Q: The target is a bacterial cupin type-2 domain-containing protein, with this sequence: MEVIPRNPEAATEILPGVFKTPKVKTDALEVLELEIMPGAALDPHDMPCFVTFFAIEGTGTFTYGDRVVTVPAGDMVRANTGTERFWANRGTTKLRLLVVKSLGEK

The starting minibinder is: MERLREVIRAFFSRLSDKQRERFYQFIIERLDEFRRASGGDVSEEEIDRWLEKKMRDLFDFLR

Predicted complex (target, then binder):
Amino acid sequence: MEVIPRNPEAATEILPGVFKTPKVKTDALEVLELEIMPGAALDPHDMPCFVTFFAIEGTGTFTYGDRVVTVPAGDMVRANTGTERFWANRGTTKLRLLVVKSLGEK
Amino acid sequence: MERLREVIRAFFSRLSDKQRERFYQFIIERLDEFRRASGGDVSEEEIDRWLEKKMRDLFDFLR
Repeated sequence: MEVIPRNPEAATEILPGVFKTPKVKTDALEVLELEIMPGAALDPHDMPCFVTFFAIEGTGTFTYGDRVVTVPAGDMVRANTGTERFWANRGTTKLRLLVVKSLGEK
Repeated sequence: MERLREVIRAFFSRLSDKQRERFYQFIIERLDEFRRASGGDVSEEEIDRWLEKKMRDLFDFLR
């Protein structure tokens, strides 16, 4: 049994206004928090793994291929590999996401 | 500097030219802030370690 604290001091800025904070990394999965300030966004990208997102705080805009959805706090998104996607914060408060990467059975 | 752009291109070969340029501009702006916060006399080793961490942070997120 392990308790992993929020640990905001470990946050690092990966793009303007986009911060990641590590939580767990094993051979099977990686868990991190992503914090996106108002007006900030990631670039369109694909991922080599399944990713599950849970909106902890705020409301995000998630683009997945040609689909654009609004994701409020409390909602979850699951994203397959092979489709370009990104999060944007088009709101006025910070967006906080739990990010779970499914790295496979190795 | 031109050398930094070459390093970014090699390290992030899967990103578009536009995405790499955005990251380069982010790095330049944040490096300037890092130097000011550190009193302006930062060793090359400290800059190299900072840069490696910034590149790794984005790379690890995207894989």

Every structure and binding effect discussed here is predicted by computation, not measured.

What does L58Y do in the binder's third helix?

A: The variant ranks better and becomes the current lead. Like the leucine, Tyr58 rests against the target's Ile14 and Leu15. The partners are unchanged, but a broad ring may cover these hydrophobic strand residues more fully.

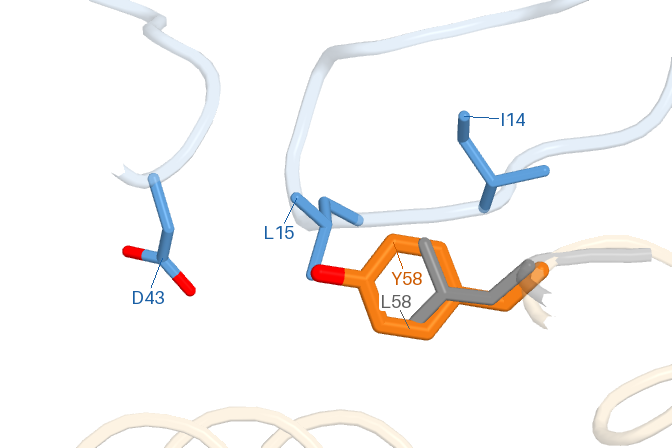
L58Y beside the target's Ile14, Leu15 and Asp43, with the old side chain gray, the new one orange and target residues blue. Only one of the repeated predictions is pictured each time, with dashes for its possible hydrogen bonds; the text follows the consensus of the predictions, so the two can differ.

Q: What about F61L, further along that helix?

A: Predicted binding is weaker, so Phe61 stays. Its ring lies among the target's Ile14, Leu32, Leu34 and Leu42. Leucine reaches the target's Lys20 but loses Leu42, and probably fills this hydrophobic patch less well. A new hydrogen bond from the binder's Tyr58 to the target's Asp43 does not compensate.

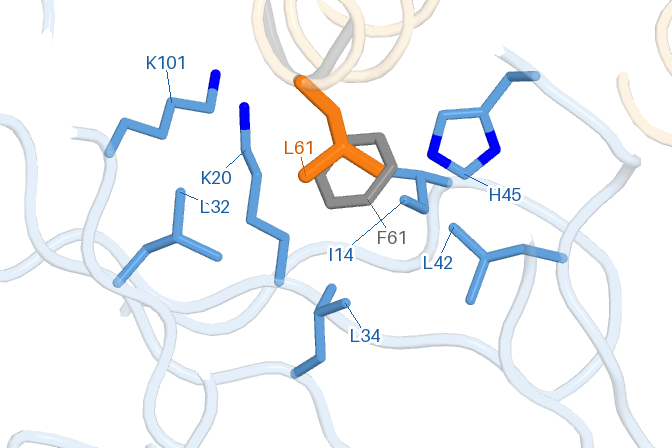
F61L among the target's Ile14, Leu32, Leu34 and Leu42.

Q: How do Q25R, F61V and L62V fare together?

A: They rank worse than the current lead. Binder position 25 has no steady contact either way, and Val62 still meets the target's His45. Val61 loses the target's Leu32 and a backbone hydrogen bond to Lys101, while the binder's Asp57 and Asp60 gain salt bridges to target lysines. Poorer hydrophobic packing may outweigh those gains, though no mutation is isolated.

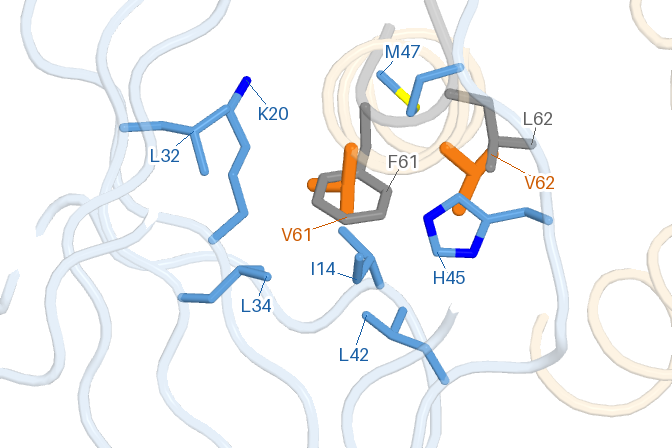
F61V and L62V near the target's Leu32, Leu34, Leu42 and His45.

Q: What happens with Q19A, in the second helix?

A: The predicted effect is positive, and Ala19 joins Tyr58 in the current lead. Gln19 lies against the target's Asp43 and hydrogen-bonds to the backbone of Pro44; alanine keeps only the Asp43 contact. That does not explain the gain, although alanine's preference for helices could contribute.

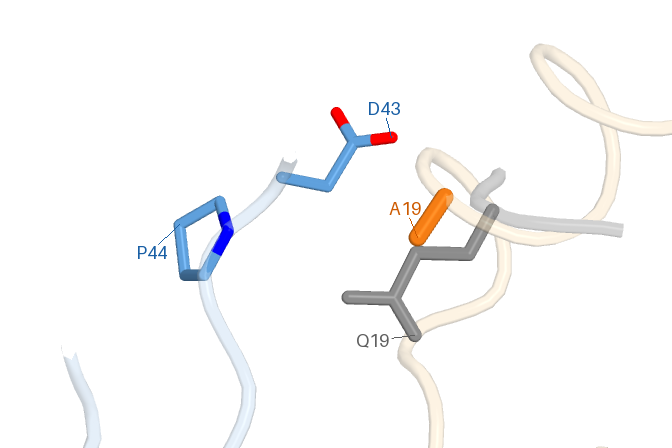
Q19A next to the target's Asp43 and Pro44.

Q: And L62V by itself?

A: It ranks far worse. Leu62 sits against the target's His45, whereas the shorter valine merely grazes Asp46, Met47 and Pro48. The binder's Asp57 also loses its hydrogen bond to the target's Thr12. Leucine's reach seems useful, but the earlier combination keeps His45 with Val62 and suffers less, so context matters.

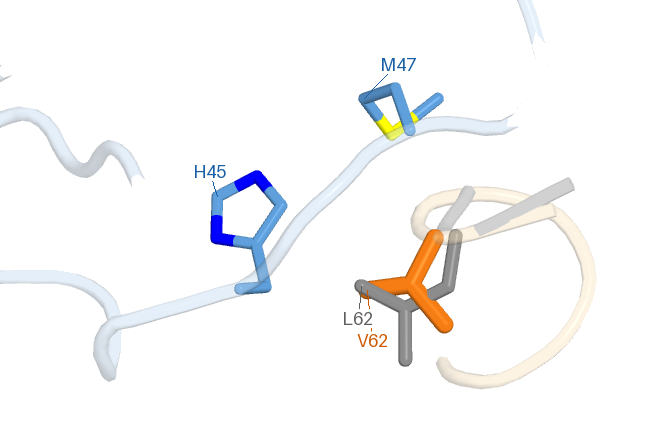
L62V near the target's His45 and Met47.

Q: What comes of K53H, K54H and F61V?

A: Predicted binding is much weaker, and no reliable bound arrangement emerges. In the current lead, Lys53 brushes the target's Thr12, Lys54 hydrogen-bonds to the backbone of the target's Glu13, and Phe61 fills the hydrophobic patch. Losing the ring is a plausible cause, but this variant cannot separate the mutations.

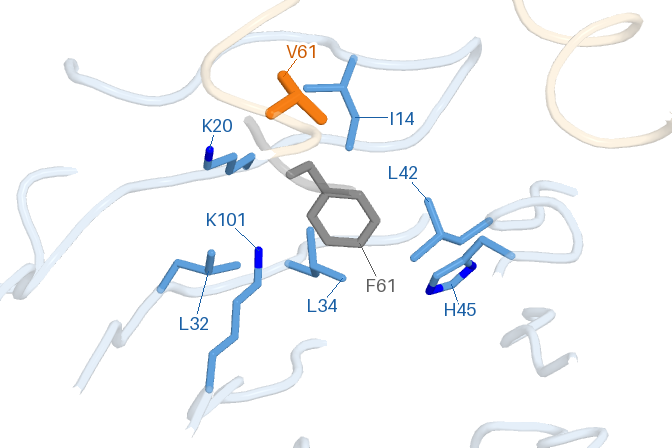
F61V among the target's Ile14, Leu32, Leu34 and Leu42.

Q: How about A19D, Y58W and L62W?

A: The predicted effect is strongly negative, with the binder's placement left uncertain. Asp19 would put a negative charge beside the target's Asp43. The tryptophans might crowd the target's Ile14, Leu15 and His45, where the binder's Tyr58 and Leu62 normally fit. Any of these could be responsible.

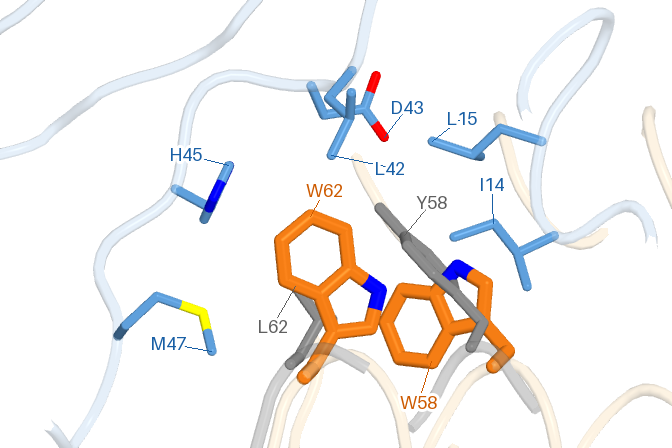
Y58W and L62W near the target's Ile14, Leu15 and His45.

Q: What if the second helix takes R22K, F26L and R30H?

A: That variant ranks far worse and has no dependable docking. In the current lead, Arg22 forms a salt bridge with the target's Asp43, Phe26 covers the target from Glu13 to Pro16, and Arg30 pairs with Glu13. The replacements are all shorter, and histidine is mostly uncharged, so several contacts may weaken at once.

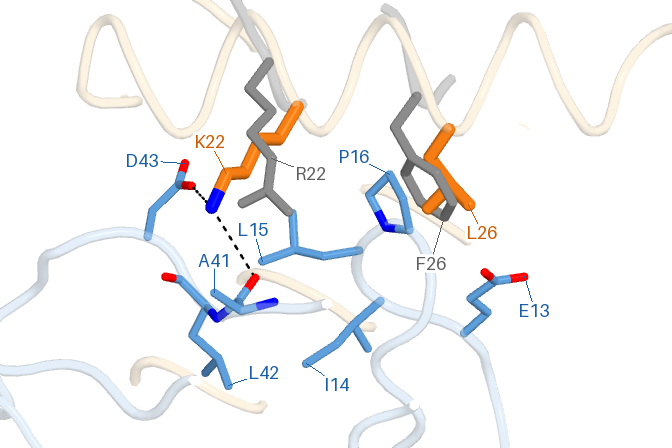
R22K and F26L facing the target's Glu13 to Pro16 and Ala41 to Asp43.

Q: What does R22S do alone?

A: Predicted binding becomes much weaker. Besides lying against the target's Asp43 and pairing with its charge, Arg22 hydrogen-bonds to the backbone of the target's Ala41. Serine hardly reaches Asp43. This loop appears to need a long, positively charged hydrogen-bond donor.

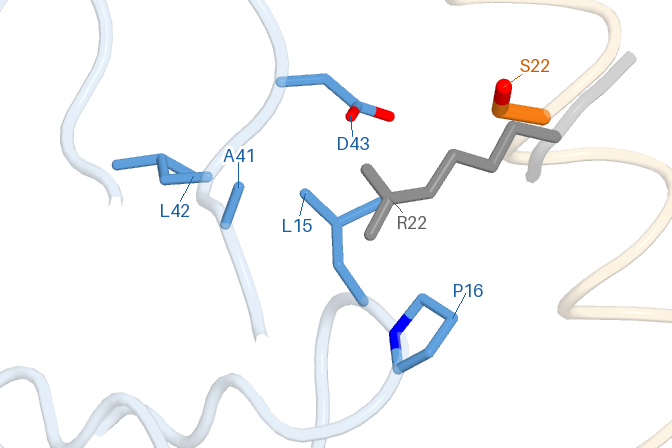
R22S beside the target's Ala41, Leu42 and Asp43.

Q: And F26H?

A: It ranks far below the current lead. His26 still touches the target's Glu13, Leu15 and Pro16 and adds a hydrogen bond to the Glu13 backbone, but loses Ile14. A smaller, polar ring is probably a poor cover for this largely hydrophobic stretch.

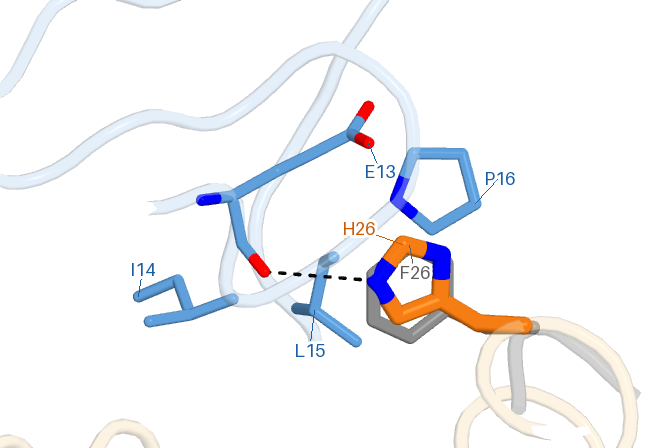
F26H against the target's Glu13, Ile14, Leu15 and Pro16.

Q: What is the effect of F61D?

A: It is predicted to be strongly negative, and the complex cannot be modelled with confidence. Aspartate would put a charge where the binder's Phe61 meets the target's Ile14 and neighboring leucines. That likely sacrifices packing and adds the cost of stripping water from a carboxylate.

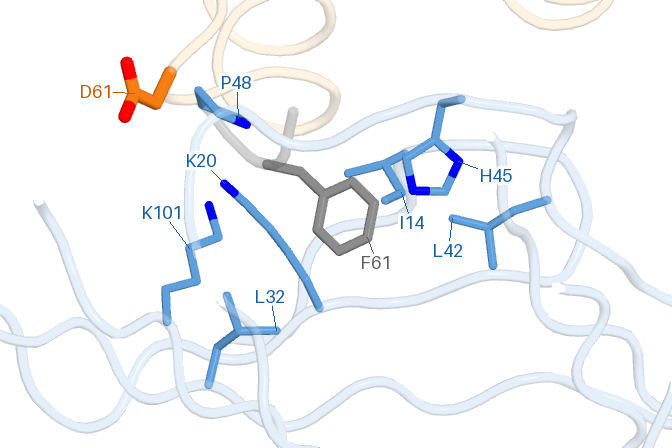
F61D, laid onto the current lead's pose, near the target's Ile14, Leu32 and Leu42.

Q: Where do R22N, D57F and Y58A rank?

A: Far worse, again without a trustworthy placement. The binder gives up Arg22's salt bridge, Asp57's hydrogen bond to the target's Thr12, and Tyr58's ring over the target's Ile14 and Leu15. Given R22S, losing the arginine might suffice, but the blame cannot be divided.

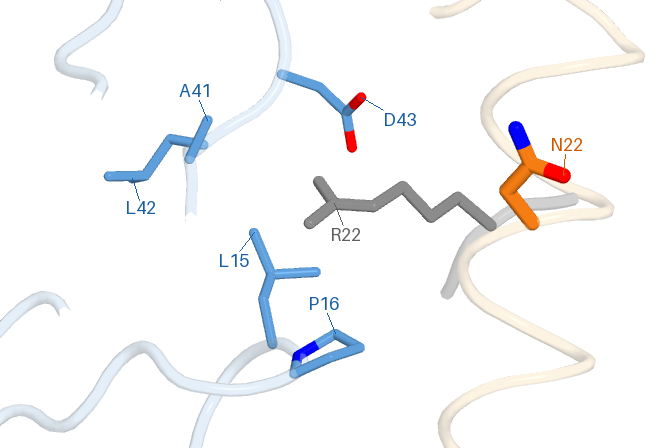
R22N, laid onto the current lead's pose, near the target's Ala41 and Asp43.

Q: What about F26R?

A: Predicted binding is much weaker, and no convincing complex results. Arginine could in principle pair with the target's Glu13, but it replaces the hydrophobic ring covering the target's Ile14, Leu15 and Pro16. As with histidine, polarity seems ill suited here.

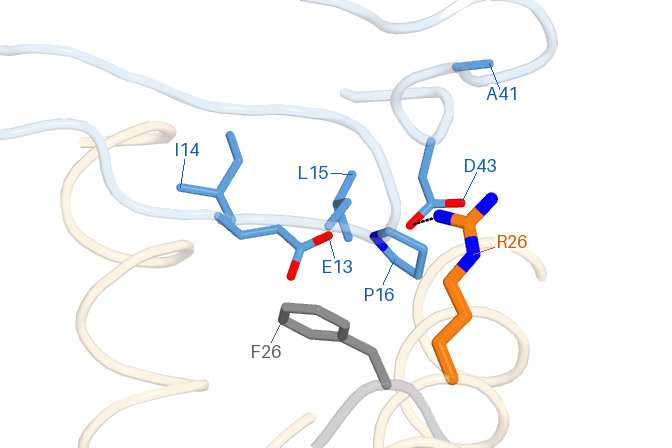
F26R near the target's Glu13, Ile14, Leu15 and Pro16.

Q: How does D57E compare?

A: It ranks worse. Glu57 still touches the target's Thr12 and keeps a backbone hydrogen bond to Lys20, but loses aspartate's hydrogen bond to Thr12. With the charge unchanged, the longer side chain presumably misplaces the carboxylate for that bond.

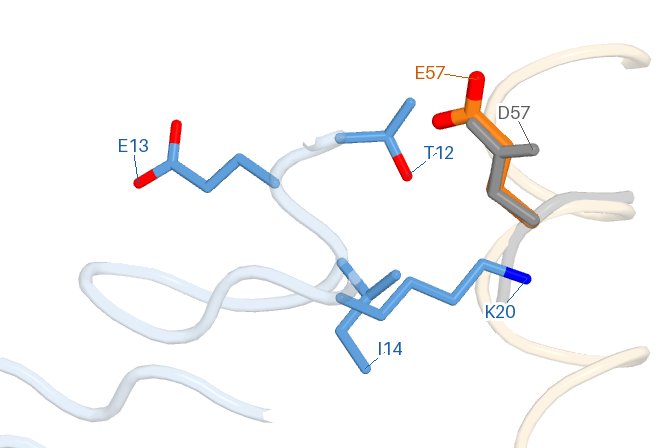
D57E beside the target's Thr12 and Lys20.

Q: What happens with K53H, K54H and D57A?

A: Predicted binding is stronger, and all three enter the current lead. His53 now hydrogen-bonds to the target's Thr12, and His54 leans on Thr12 in place of the lysine's bond to the Glu13 backbone. Ala57 keeps a Thr12 contact and the backbone bond to the target's Lys20. His53 may take over Asp57's role, though the gain belongs to the set. The same histidines accompany F61V earlier, which points to valine as the likelier problem there.

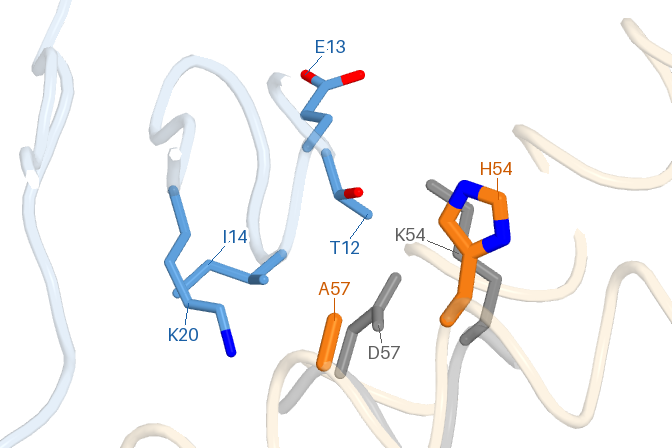
K54H and D57A near the target's Thr12, Glu13 and Lys20.

Q: And A57E from there?

A: The ranking is about the same, so Ala57 stays. Glu57 keeps alanine's contacts and adds a salt bridge to the target's Lys20, for no clear predicted benefit. Perhaps the side chain at binder position 57 matters less once His53 bonds to Thr12.

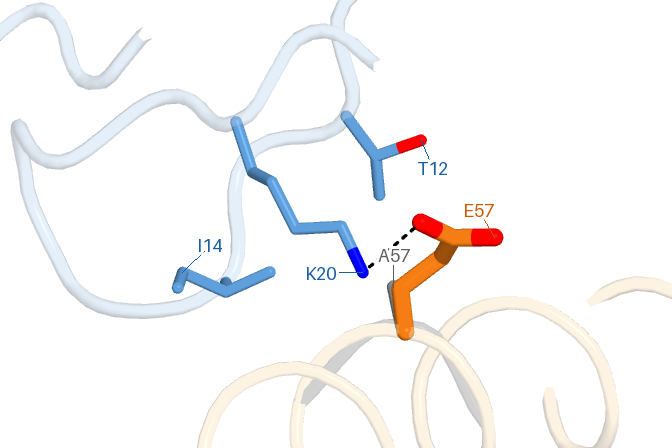
A57E beside the target's Thr12 and Lys20.

Q: What does W50F do, earlier in the third helix?

A: Its predicted effect is negative. Neither residue makes steady contact with the target, so the interface offers no explanation. Trp50 may help hold the binder's own helices together.

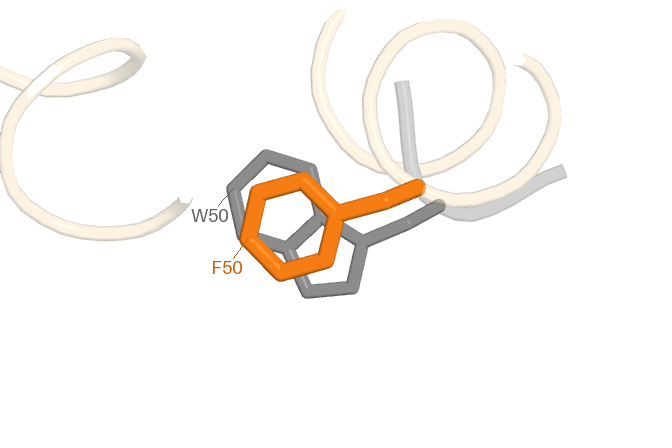
W50F, with no target residue close enough to be drawn.

Q: How do F26H, F61V and L62V do in combination?

A: They rank far worse, and the binder has no well-defined position. They shrink the side chains that meet the target's Glu13 to Pro16 stretch, its leucine-rich patch and its His45. F26H and L62V are each strongly negative alone in an earlier lead, which fits a broad loss of packing.

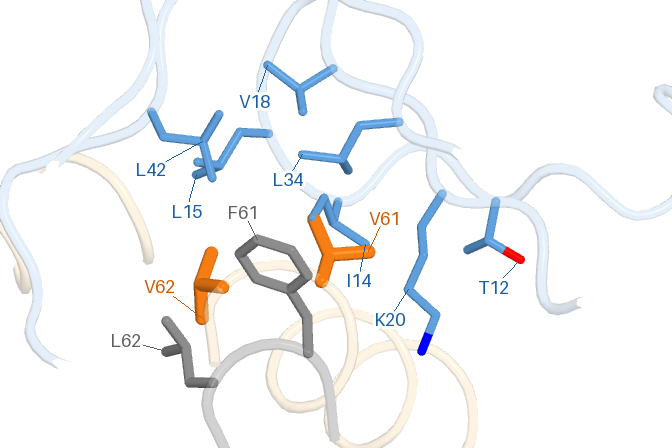
F61V and L62V, laid onto the current lead's pose, near the target's Ile14, Leu34 and Leu42.

Q: Which design is best overall?

A: The current lead, carrying Q19A, K53H, K54H, D57A and L58Y. It ranks far better than the start, and its interface is predicted with confidence. Its sequence is: MERLREVIRAFFSRLSDKARERFYQFIIERLDEFRRASGGDVSEEEIDRWLEHHMRAYFDFLR

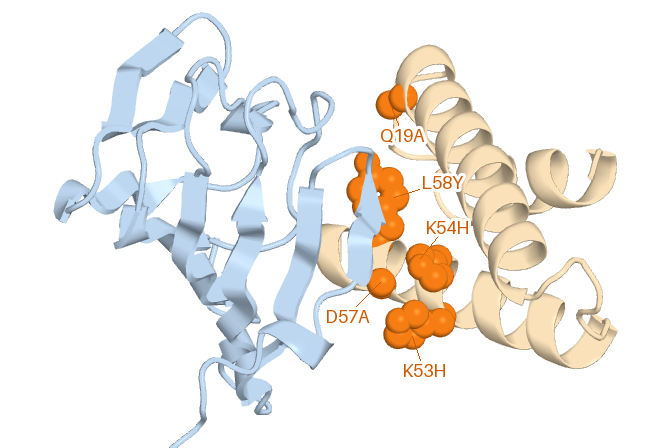
The final complex, with the target pale blue, the binder pale orange and the side chains that differ from the start as orange spheres.

Q: What does this target want from a binder?

A: The predictions favor aromatic cover around the target's Ile14: the binder's Phe26 along Glu13 to Pro16, Tyr58 over Ile14 and Leu15, and Phe61 against Leu32, Leu34 and Leu42. They also favor the binder's Leu62 reaching the target's His45, and Arg22 engaging the target's Asp43 and Ala41 backbone. The binder's Arg30 pairs with the target's Glu13, but is never changed alone.

At the edges, they favor a small residue at binder position 19 and histidines at 53 and 54 beside the target's Thr12, with either alanine or glutamate at 57. Trp50 is worth keeping despite its lack of steady contact.

They argue against smaller or polar residues at binder positions 26 and 61, and against shortening Arg22 or Leu62. In these models, extra hydrogen bonds and salt bridges do not make up for lost hydrophobic packing.